Researcher: The target is a DUF366 domain-containing protein from Bdellovibrionales.

Target sequence: MRMETSFIEKKFAYDGSQLRSLFAYLDHGILGPSIVSWVGACSIPFDHMVDGEDLLEKAVIQSDEMLHFIIEVFDRDLFSGVALQRLFASIAKDYVQTHGKGLLTGKSVRRDGDDIYLDTKKLSISIATRSPVSVMVHFAMNVTNKGTPVETLSLQDLQLDPVRVAEDLMSLFRREFESITIATQKVRPVP

Starting minibinder: GEEERKRRLFEELGEIYEKARKALDKFPPKMELSDAEKIVRLIVKAKNHLIAYEYGLYNLDLERVKSIIRQLREIIAYLERKYG

Here is the predicted structure of the unmutated complex.
């Protein structure tokens, strides 16, 4: 099934509760495999954290303005979800490297798993998880550095427009997802 | 023959897929999560089989296609009784 993309113009805070089965369908009328994006604050209460490393460190995840993405795909296992998370991060890293300016001048961004850095400044957060019927990824990038507990990298530092970034990344990711899907349909098993 | 039976089966899958899409558009957004999860999963499976048949790229399990058709008919009828 073709992946749907949508940029949600209404701003709202991500608090982790959006990472649930059929979020795009139930809240925004978007059916099937999807990637949706919006701009909003991020404040994840401790009891909503799904990353065991964050739980052990009692980390606070907070920002006044992030570009959020939620990916939902069906009939895939968690391993595939983590792979798609890393693919999205890789696409985002390449995009930022190609189009970024400002603090990026003369430097290279680095991807470490699902995280994107310039030197020690972290641009992004993400988590991959499963629902009863799907695999889901939340990925977010700082639009500004306001309200973050540490020194971070943001799209503002790189002179990148969050809406343009959202639309381009969703388009690139959809194309990759569709290509992967087709490739799985062309393969004959070996003996 | 066998090709004609296969073609008719995928025509049936296409028809029930469209009925399921229309049923989902007809019912209110208050549909219980478990009902929505079940029909959405089946719609995705049906569409993926239709695409694979259209491209001729898949060695298709026709018993699985028949099962998807049956399950879609059952869930549509159930949703019409419950929410209709």
């Amino acid at each position: 099934m073709r992946m749907e993309t949508s940029f949600i113009e209404k701003k709202f805070a991500y608090d982790g509760s959006q990472l649930r089965s059929l979020f795009a369908y139930l809240d925004h009328g978007i059916l099937g495999p999807s990637i949706v994006s919006w701009v909003g604050a991020c404040s994840i209460p401790f009891d909503h954290m799904v990353d065991g490393e964050d739980l052990l460190e009692k980390a606070v995840i907070q920002s006044d303005e992030m570009l959020h993405f939620i990916i939902e795909v069906f009939d895939r296992d968690l391993f595939s979800g983590v792979a798609l998370q890393r693919l999205f991060a890789s696409i985002a890293k390449d995009y930022v490297q190609t189009h970024g300016k400002g603090l990026l001048t003369g430097k290279s961004v680095r991807r470490d798993g699902d995280d994107i850095y310039l030197d020690t400044k972290k641009l992004s957060i993400s988590i991959a998880t499963r629902s009863p019927v799907s695999v889901m990824v939340h990925f977010a990038m700082n639009v500004t550095n306001k309200g973050t507990p540490v020194e971070t990298l943001s799209l503002q530092d790189l002179q990148l427009d969050p809406v343009r970034v959202a639309e381009d990344l969703m388009s690139l990711f959809r194309r990759e997802f569709e290509s992967i899907t087709i490739a799985t349909q062309k393969v004959r098993p070996v003996p | 023959g066998e090709e004609e039976r296969k073609r008719r089966l995928f025509e049936e899958l296409g028809e029930i897929y469209e009925k399921a899409r229309k049923a989902l558009d007809k019912f209110p957004p208050k549909m219980e999560l478990s009902d929505a999860e079940k029909i959405v999963r089946l719609i995705v499976k049906a569409k993926n089989h239709l695409i694979a048949y259209e491209y001729g790229l898949y060695n298709l399990d026709l018993e699985r296609v028949k099962s998807i058709i049956r399950q879609l008919r059952e869930i549509i009828a159930y949703l019409e009784r419950k929410y209709g």

Modeller: All structures here are computed rather than measured, as is every verdict on whether binding rises, falls or holds.

Researcher: Binder E37, in helix 2, hydrogen-bonds to target S21 and rests against S21, L22, P132 and V133. What does E37W do?

Modeller: It comes out far behind the starting sequence in the prediction, with no reliable bound arrangement. Tryptophan probably cannot reproduce the carboxylate's hydrogen bond, and its bulk may add to the difficulty.

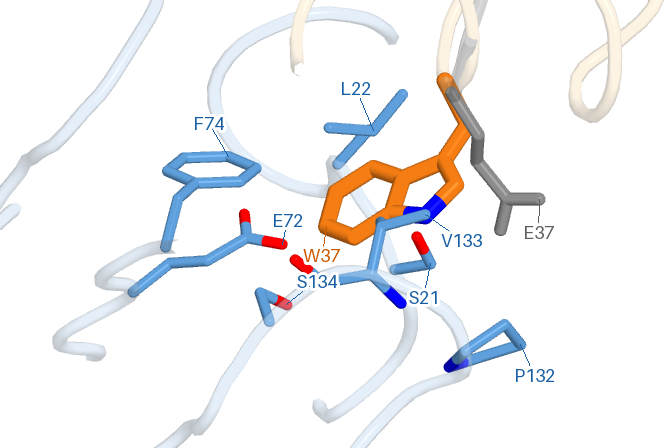
E37W is overlaid on the parent pose near target S21, L22, P132 and V133, with the old side chain gray, the new one orange and target residues blue. In every panel, a dashed line is a polar contact in that particular model; a bond that most other predictions lack is treated as absent in the text.

Researcher: In binder helix 2, N48 hydrogen-bonds to the backbone of target M1, and Y55 lies against target I182. How do N48Y and Y55F fare together?

Modeller: Predicted binding is much weaker, and the binder's placement is uncertain. Losing the asparagine's hydrogen bond is a plausible cause, but this design cannot separate that from losing the hydroxyl at position 55.

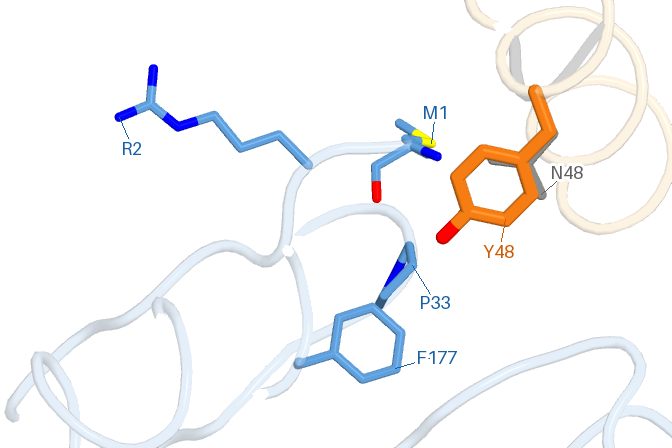
N48Y is overlaid on the parent pose beside target M1, R2, P33 and F177.

Researcher: Binder L33, also in helix 2, only grazes target S21, L22 and L26. What about L33F?

Modeller: The calculation strongly disfavors it and yields no trustworthy complex. Such light contacts do not explain so large a loss, though a rigid ring may fit poorly here.

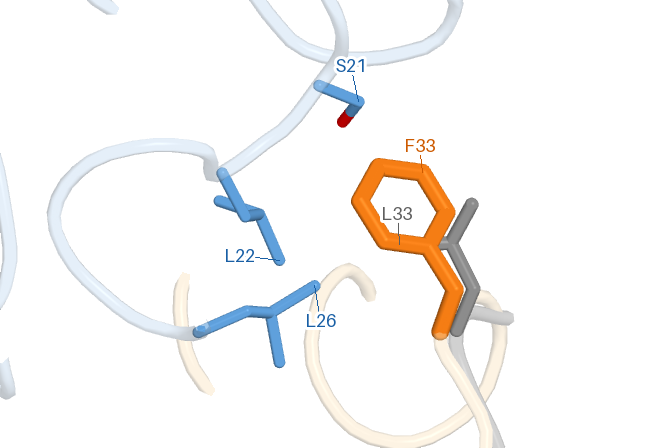
L33F is shown on the parent pose with target S21, L22 and L26.

Researcher: N48S puts a smaller polar residue where the binder hydrogen-bonds to the backbone of target M1. What happens?

Modeller: This design falls far behind in the prediction and has no dependable pose. Serine may be too short to reach that backbone. Taken with the tyrosine design, this suggests the site needs asparagine's particular length and geometry.

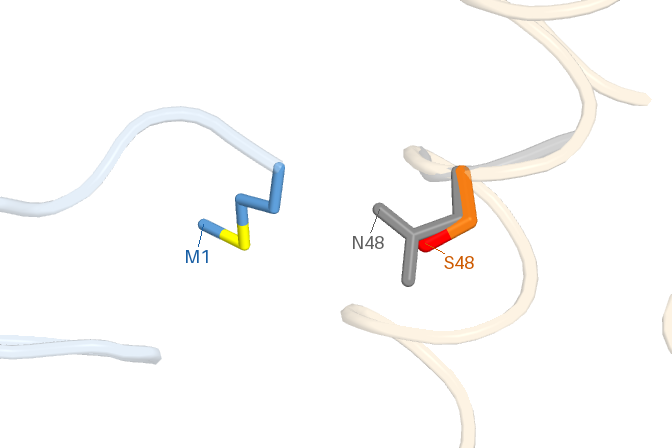
N48S is overlaid on the parent pose next to target M1.

Researcher: Binder V44 sits midway along helix 2, against target M1, P33 and F74. How does V44W compare?

Modeller: It is heavily disfavored by the calculation, which cannot place the binder with confidence. The neighbors are hydrophobic, but a space that suits valine probably cannot hold an indole ring.

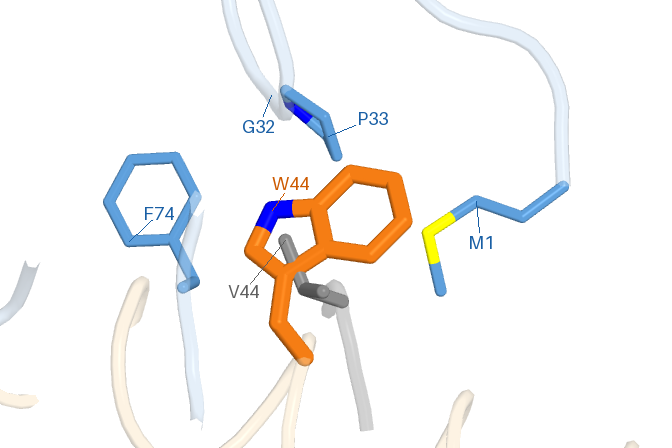
V44W is shown with target M1, G32, P33 and F74.

Researcher: Back at binder E37, with its hydrogen bond to target S21 and its nonpolar neighbors L22, P132 and V133, what does E37V give?

Modeller: Predicted binding is far weaker, and no clear complex emerges. Valine matches the nonpolar surroundings in character, but it is short and its side chain cannot accept a hydrogen bond. That missing bond may be the weakness it shares with tryptophan.

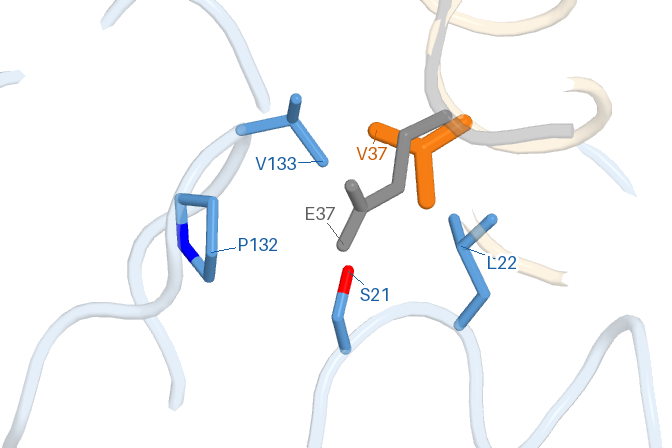
E37V is shown on the parent pose with target S21, L22, P132 and V133.

Researcher: Binder V44 lies against target M1, P33 and F74, and binder K47 touches M1 from the same helix. What do V44H and K47F give together?

Modeller: Much weaker predicted binding, with no convincing bound structure. Histidine is larger and more polar than valine, so crowding could be responsible, as with tryptophan at this position, although K47F may contribute too.

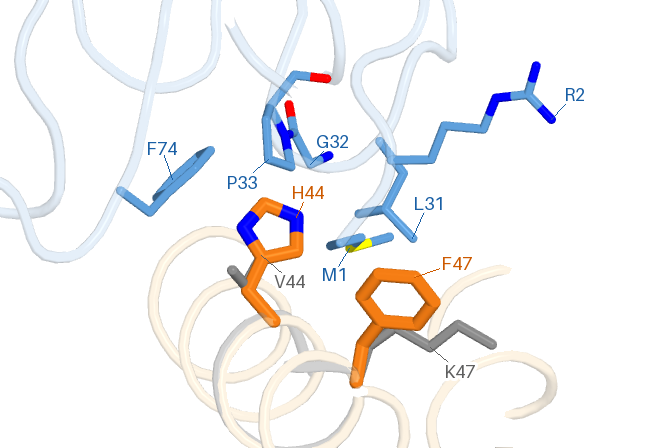
V44H and K47F are overlaid on the parent pose near target M1, R2, P33 and F74.

Researcher: E37M places a flexible chain of roughly glutamate's length where the binder meets target S21, L22, P132 and V133. How does it fare?

Modeller: It also lands far behind in the prediction, without a reliable pose. Large, small and similarly sized hydrophobic replacements all lose here, so size alone is an unlikely explanation. The carboxylate and its hydrogen bond to target S21 appear to be what matters.

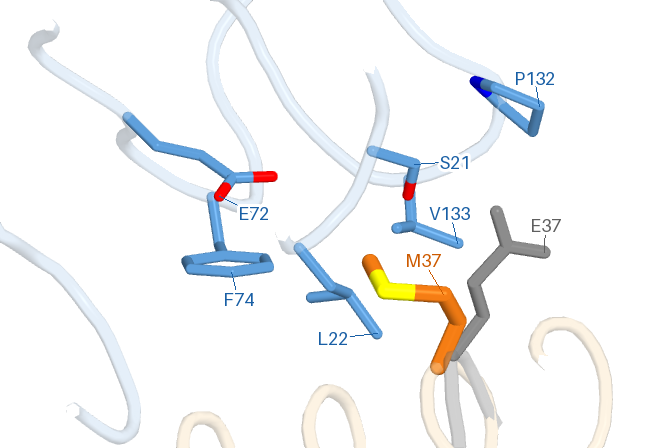
E37M is shown on the parent pose beside target S21, L22, P132 and V133.

Researcher: In binder helix 1, L24 rests on target Y25 and L31. What is the effect of L24W?

Modeller: The calculation disfavors it by a wide margin and leaves the binding arrangement unresolved. Both side chains are hydrophobic, so the likelier problem is shape: the broad indole may keep helix 1 from settling against the target.

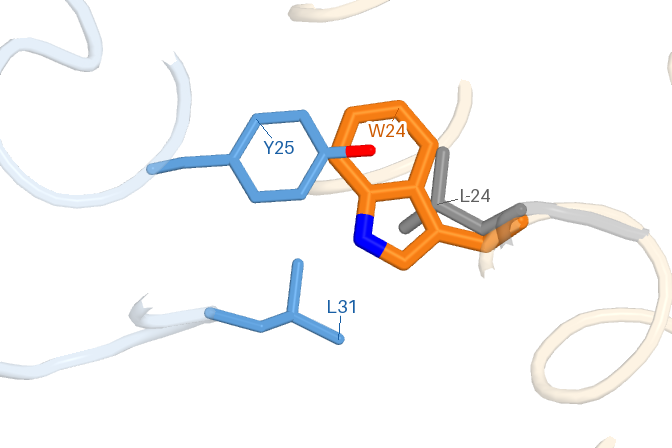
L24W is overlaid on the parent pose next to target Y25 and L31.

Researcher: Binder R41, in helix 2, forms a salt bridge with target D75 and contacts V133. What does R41F do?

Modeller: It comes out ahead in the prediction and becomes the parent sequence. F41 lies against target D75 and V133. The arginine's salt bridge is gone, as is the one from binder K45 to D75. A ring against V133 may be worth more than those charge pairs, which have to compete with water.

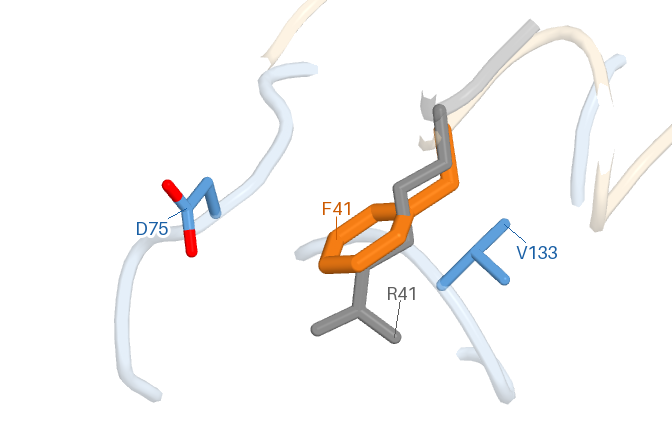
R41F is shown with target D75 and V133.

Researcher: In this parent sequence, binder Y55, near the end of helix 2, leans on target I182 and K186. How does Y55R compare?

Modeller: Predicted binding is stronger, and the substitution is carried forward with R41F. R55 keeps the contact with target I182, forms a salt bridge with E178 and hydrogen-bonds to Q185. It also sits near the positive charge of target R2, but the new polar interactions seem to outweigh any repulsion. Arginine offers this target helix both a nonpolar stem and a charged tip.

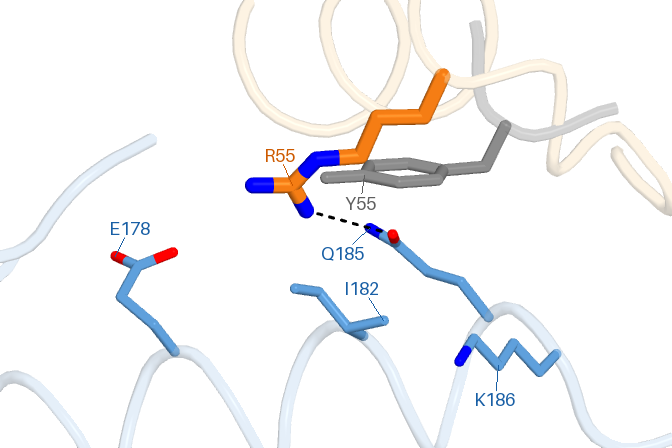
Y55R is shown beside target E178, I182, Q185 and K186.

Researcher: Binder A36, in helix 2, just brushes target L22, while binder L57, in the following loop, contacts target Q185 and K186. What about A36S with L57E?

Modeller: The design is about level with the parent sequence in the prediction, so neither substitution is kept. S36 still only brushes L22, and E57 touches Q185 but no longer K186. Glutamate might be expected to pair with that lysine, yet no salt bridge appears. Both positions seem tolerant, unless opposite effects cancel.

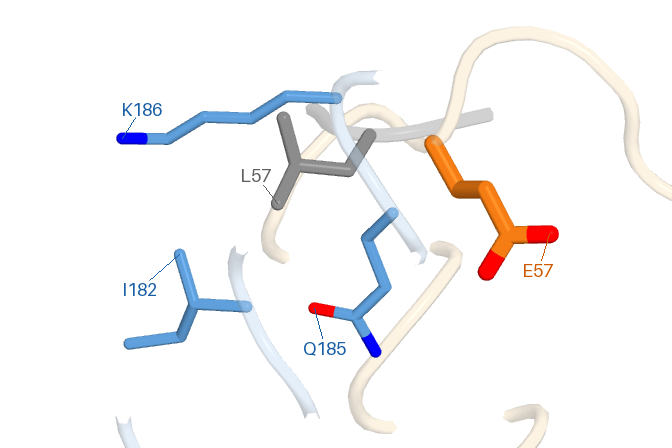
L57E is shown near target I182, Q185 and K186.

Researcher: Binder V40, in helix 2, is surrounded by target L22, Y25, L31 and F74. V40L adds a single carbon. What follows?

Modeller: A large drop in predicted binding, so valine stays. L40 still meets target L22, Y25 and L31 but loses F74. Elsewhere, binder E37 stops resting against target S21, and binder R55 loses its salt bridge to target E178. Changes so far apart suggest that leucine overfills a snug site and shifts the whole helix.

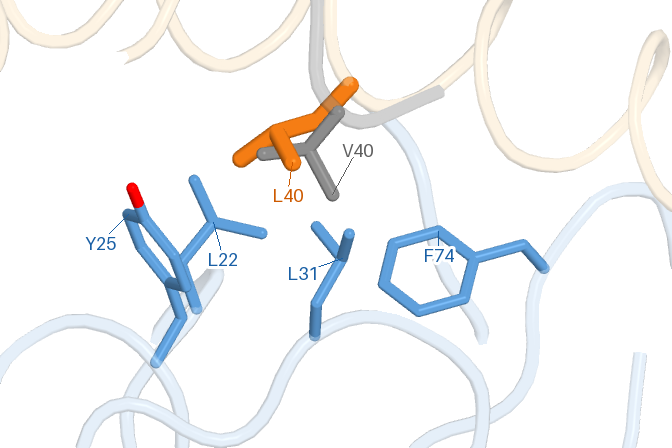
V40L is shown among target L22, Y25, L31 and F74.

Researcher: Binder K45, in helix 2, now makes only glancing contact with target D75. How does K45V fare?

Modeller: It is favored by the calculation and joins R41F and Y55R in the parent sequence. V45 sits against target D75, and binder R64, in helix 3, gains a salt bridge to that aspartate. Removing a long, positive side chain may give the arginine room to approach, so part of the benefit could be indirect.

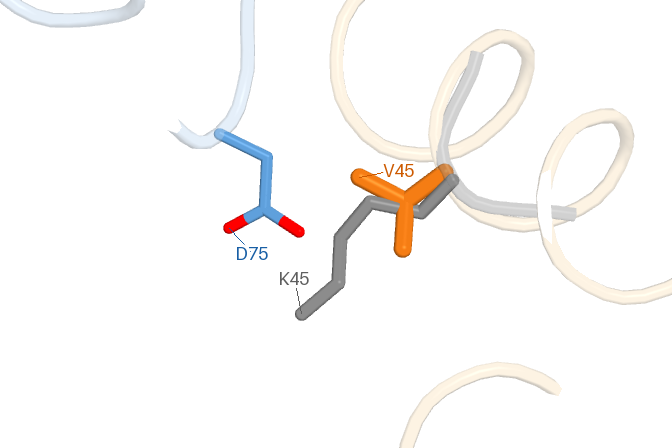
K45V is shown next to target D75.

Researcher: In the binder's loop, N59 hydrogen-bonds to the backbone of target V187. What does N59K change?

Modeller: Predicted binding is essentially unchanged, and the parent sequence keeps asparagine. K59 has no lasting contact with the target, while binder Y58 gains one with target P189. That gain may offset the lost hydrogen bond, or the bond may contribute little in the first place.

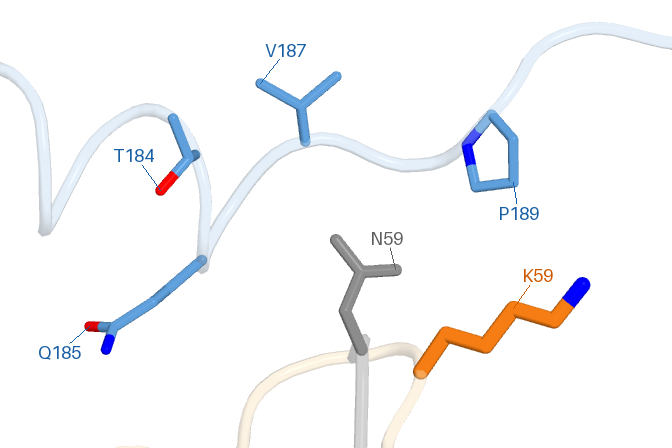
N59K is shown near target T184, Q185, V187 and P189.

Researcher: Binder I43, in helix 2, scarcely reaches target L31. What about I43V?

Modeller: The calculation finds little to choose between them, and isoleucine is retained. V43 makes the same marginal contact with L31, so the extra carbon of isoleucine probably does little for the interface.

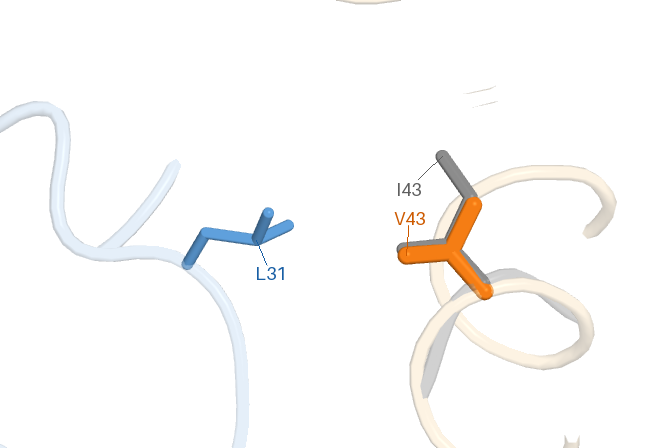
I43V is shown beside target L31.

Researcher: Binder P28, at the end of helix 1, has no persistent contact with the target, and binder L57 rests on target Q185 and K186. How do P28L and L57A do together?

Modeller: The pair comes out ahead of the parent sequence in the prediction, and both are kept. L28 reaches target Y25, and A57 retains the contact with Q185 but not K186. Binder Y58 gains a hydrogen bond between its backbone and that of target Q185, while binder V44 loses touch with target M1. Leucine may extend the hydrophobic patch, and alanine may let the loop draw closer, but neither substitution can be credited alone.

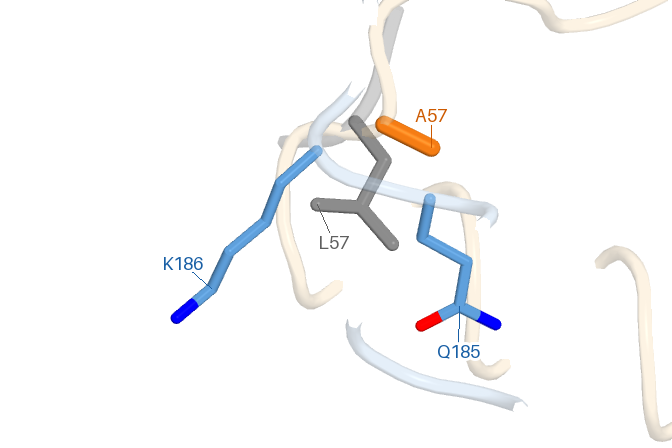
L57A is shown with target Q185 and K186.

Researcher: Which design is best overall?

Modeller: The one carrying P28L, R41F, K45V, Y55R and L57A. Its predicted binding is far stronger than that of the starting sequence, and its interface is modelled with confidence.

Final minibinder: GEEERKRRLFEELGEIYEKARKALDKFLPKMELSDAEKIVFLIVVAKNHLIAYERGAYNLDLERVKSIIRQLREIIAYLERKYG

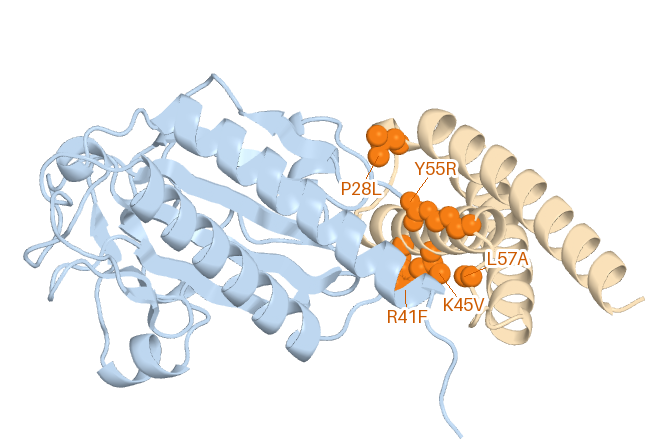
The whole final complex is shown with the target pale blue, the binder pale orange and the side chains that differ from the start as orange spheres.

Researcher: What does this target want from a binder?

Modeller: The predictions favor a closely fitted helix 2 with two polar anchors: glutamate at binder position 37 for target S21, and asparagine at 48 for the backbone of target M1. Between them, they favor small hydrophobic side chains, with valine at 40 facing target L22, Y25, L31 and F74, and valine at 44 facing F74. Helix 1 adds leucine at 24 against target Y25 and L31.

Around target D75, the calculation prefers phenylalanine at binder position 41 and valine at 45, with binder R64 supplying the opposite charge. Arginine at 55 suits target E178, I182 and Q185. Leucine at 28 and alanine at 57 are favored as a pair, while binder positions 36, 43 and 59 seem tolerant of the substitutions tried.

The predictions argue against hydrophobic replacements for binder E37, against giving up N48, and against bulkier side chains at 24, 33, 40 and 44. At position 40, even one added carbon costs a great deal of predicted binding.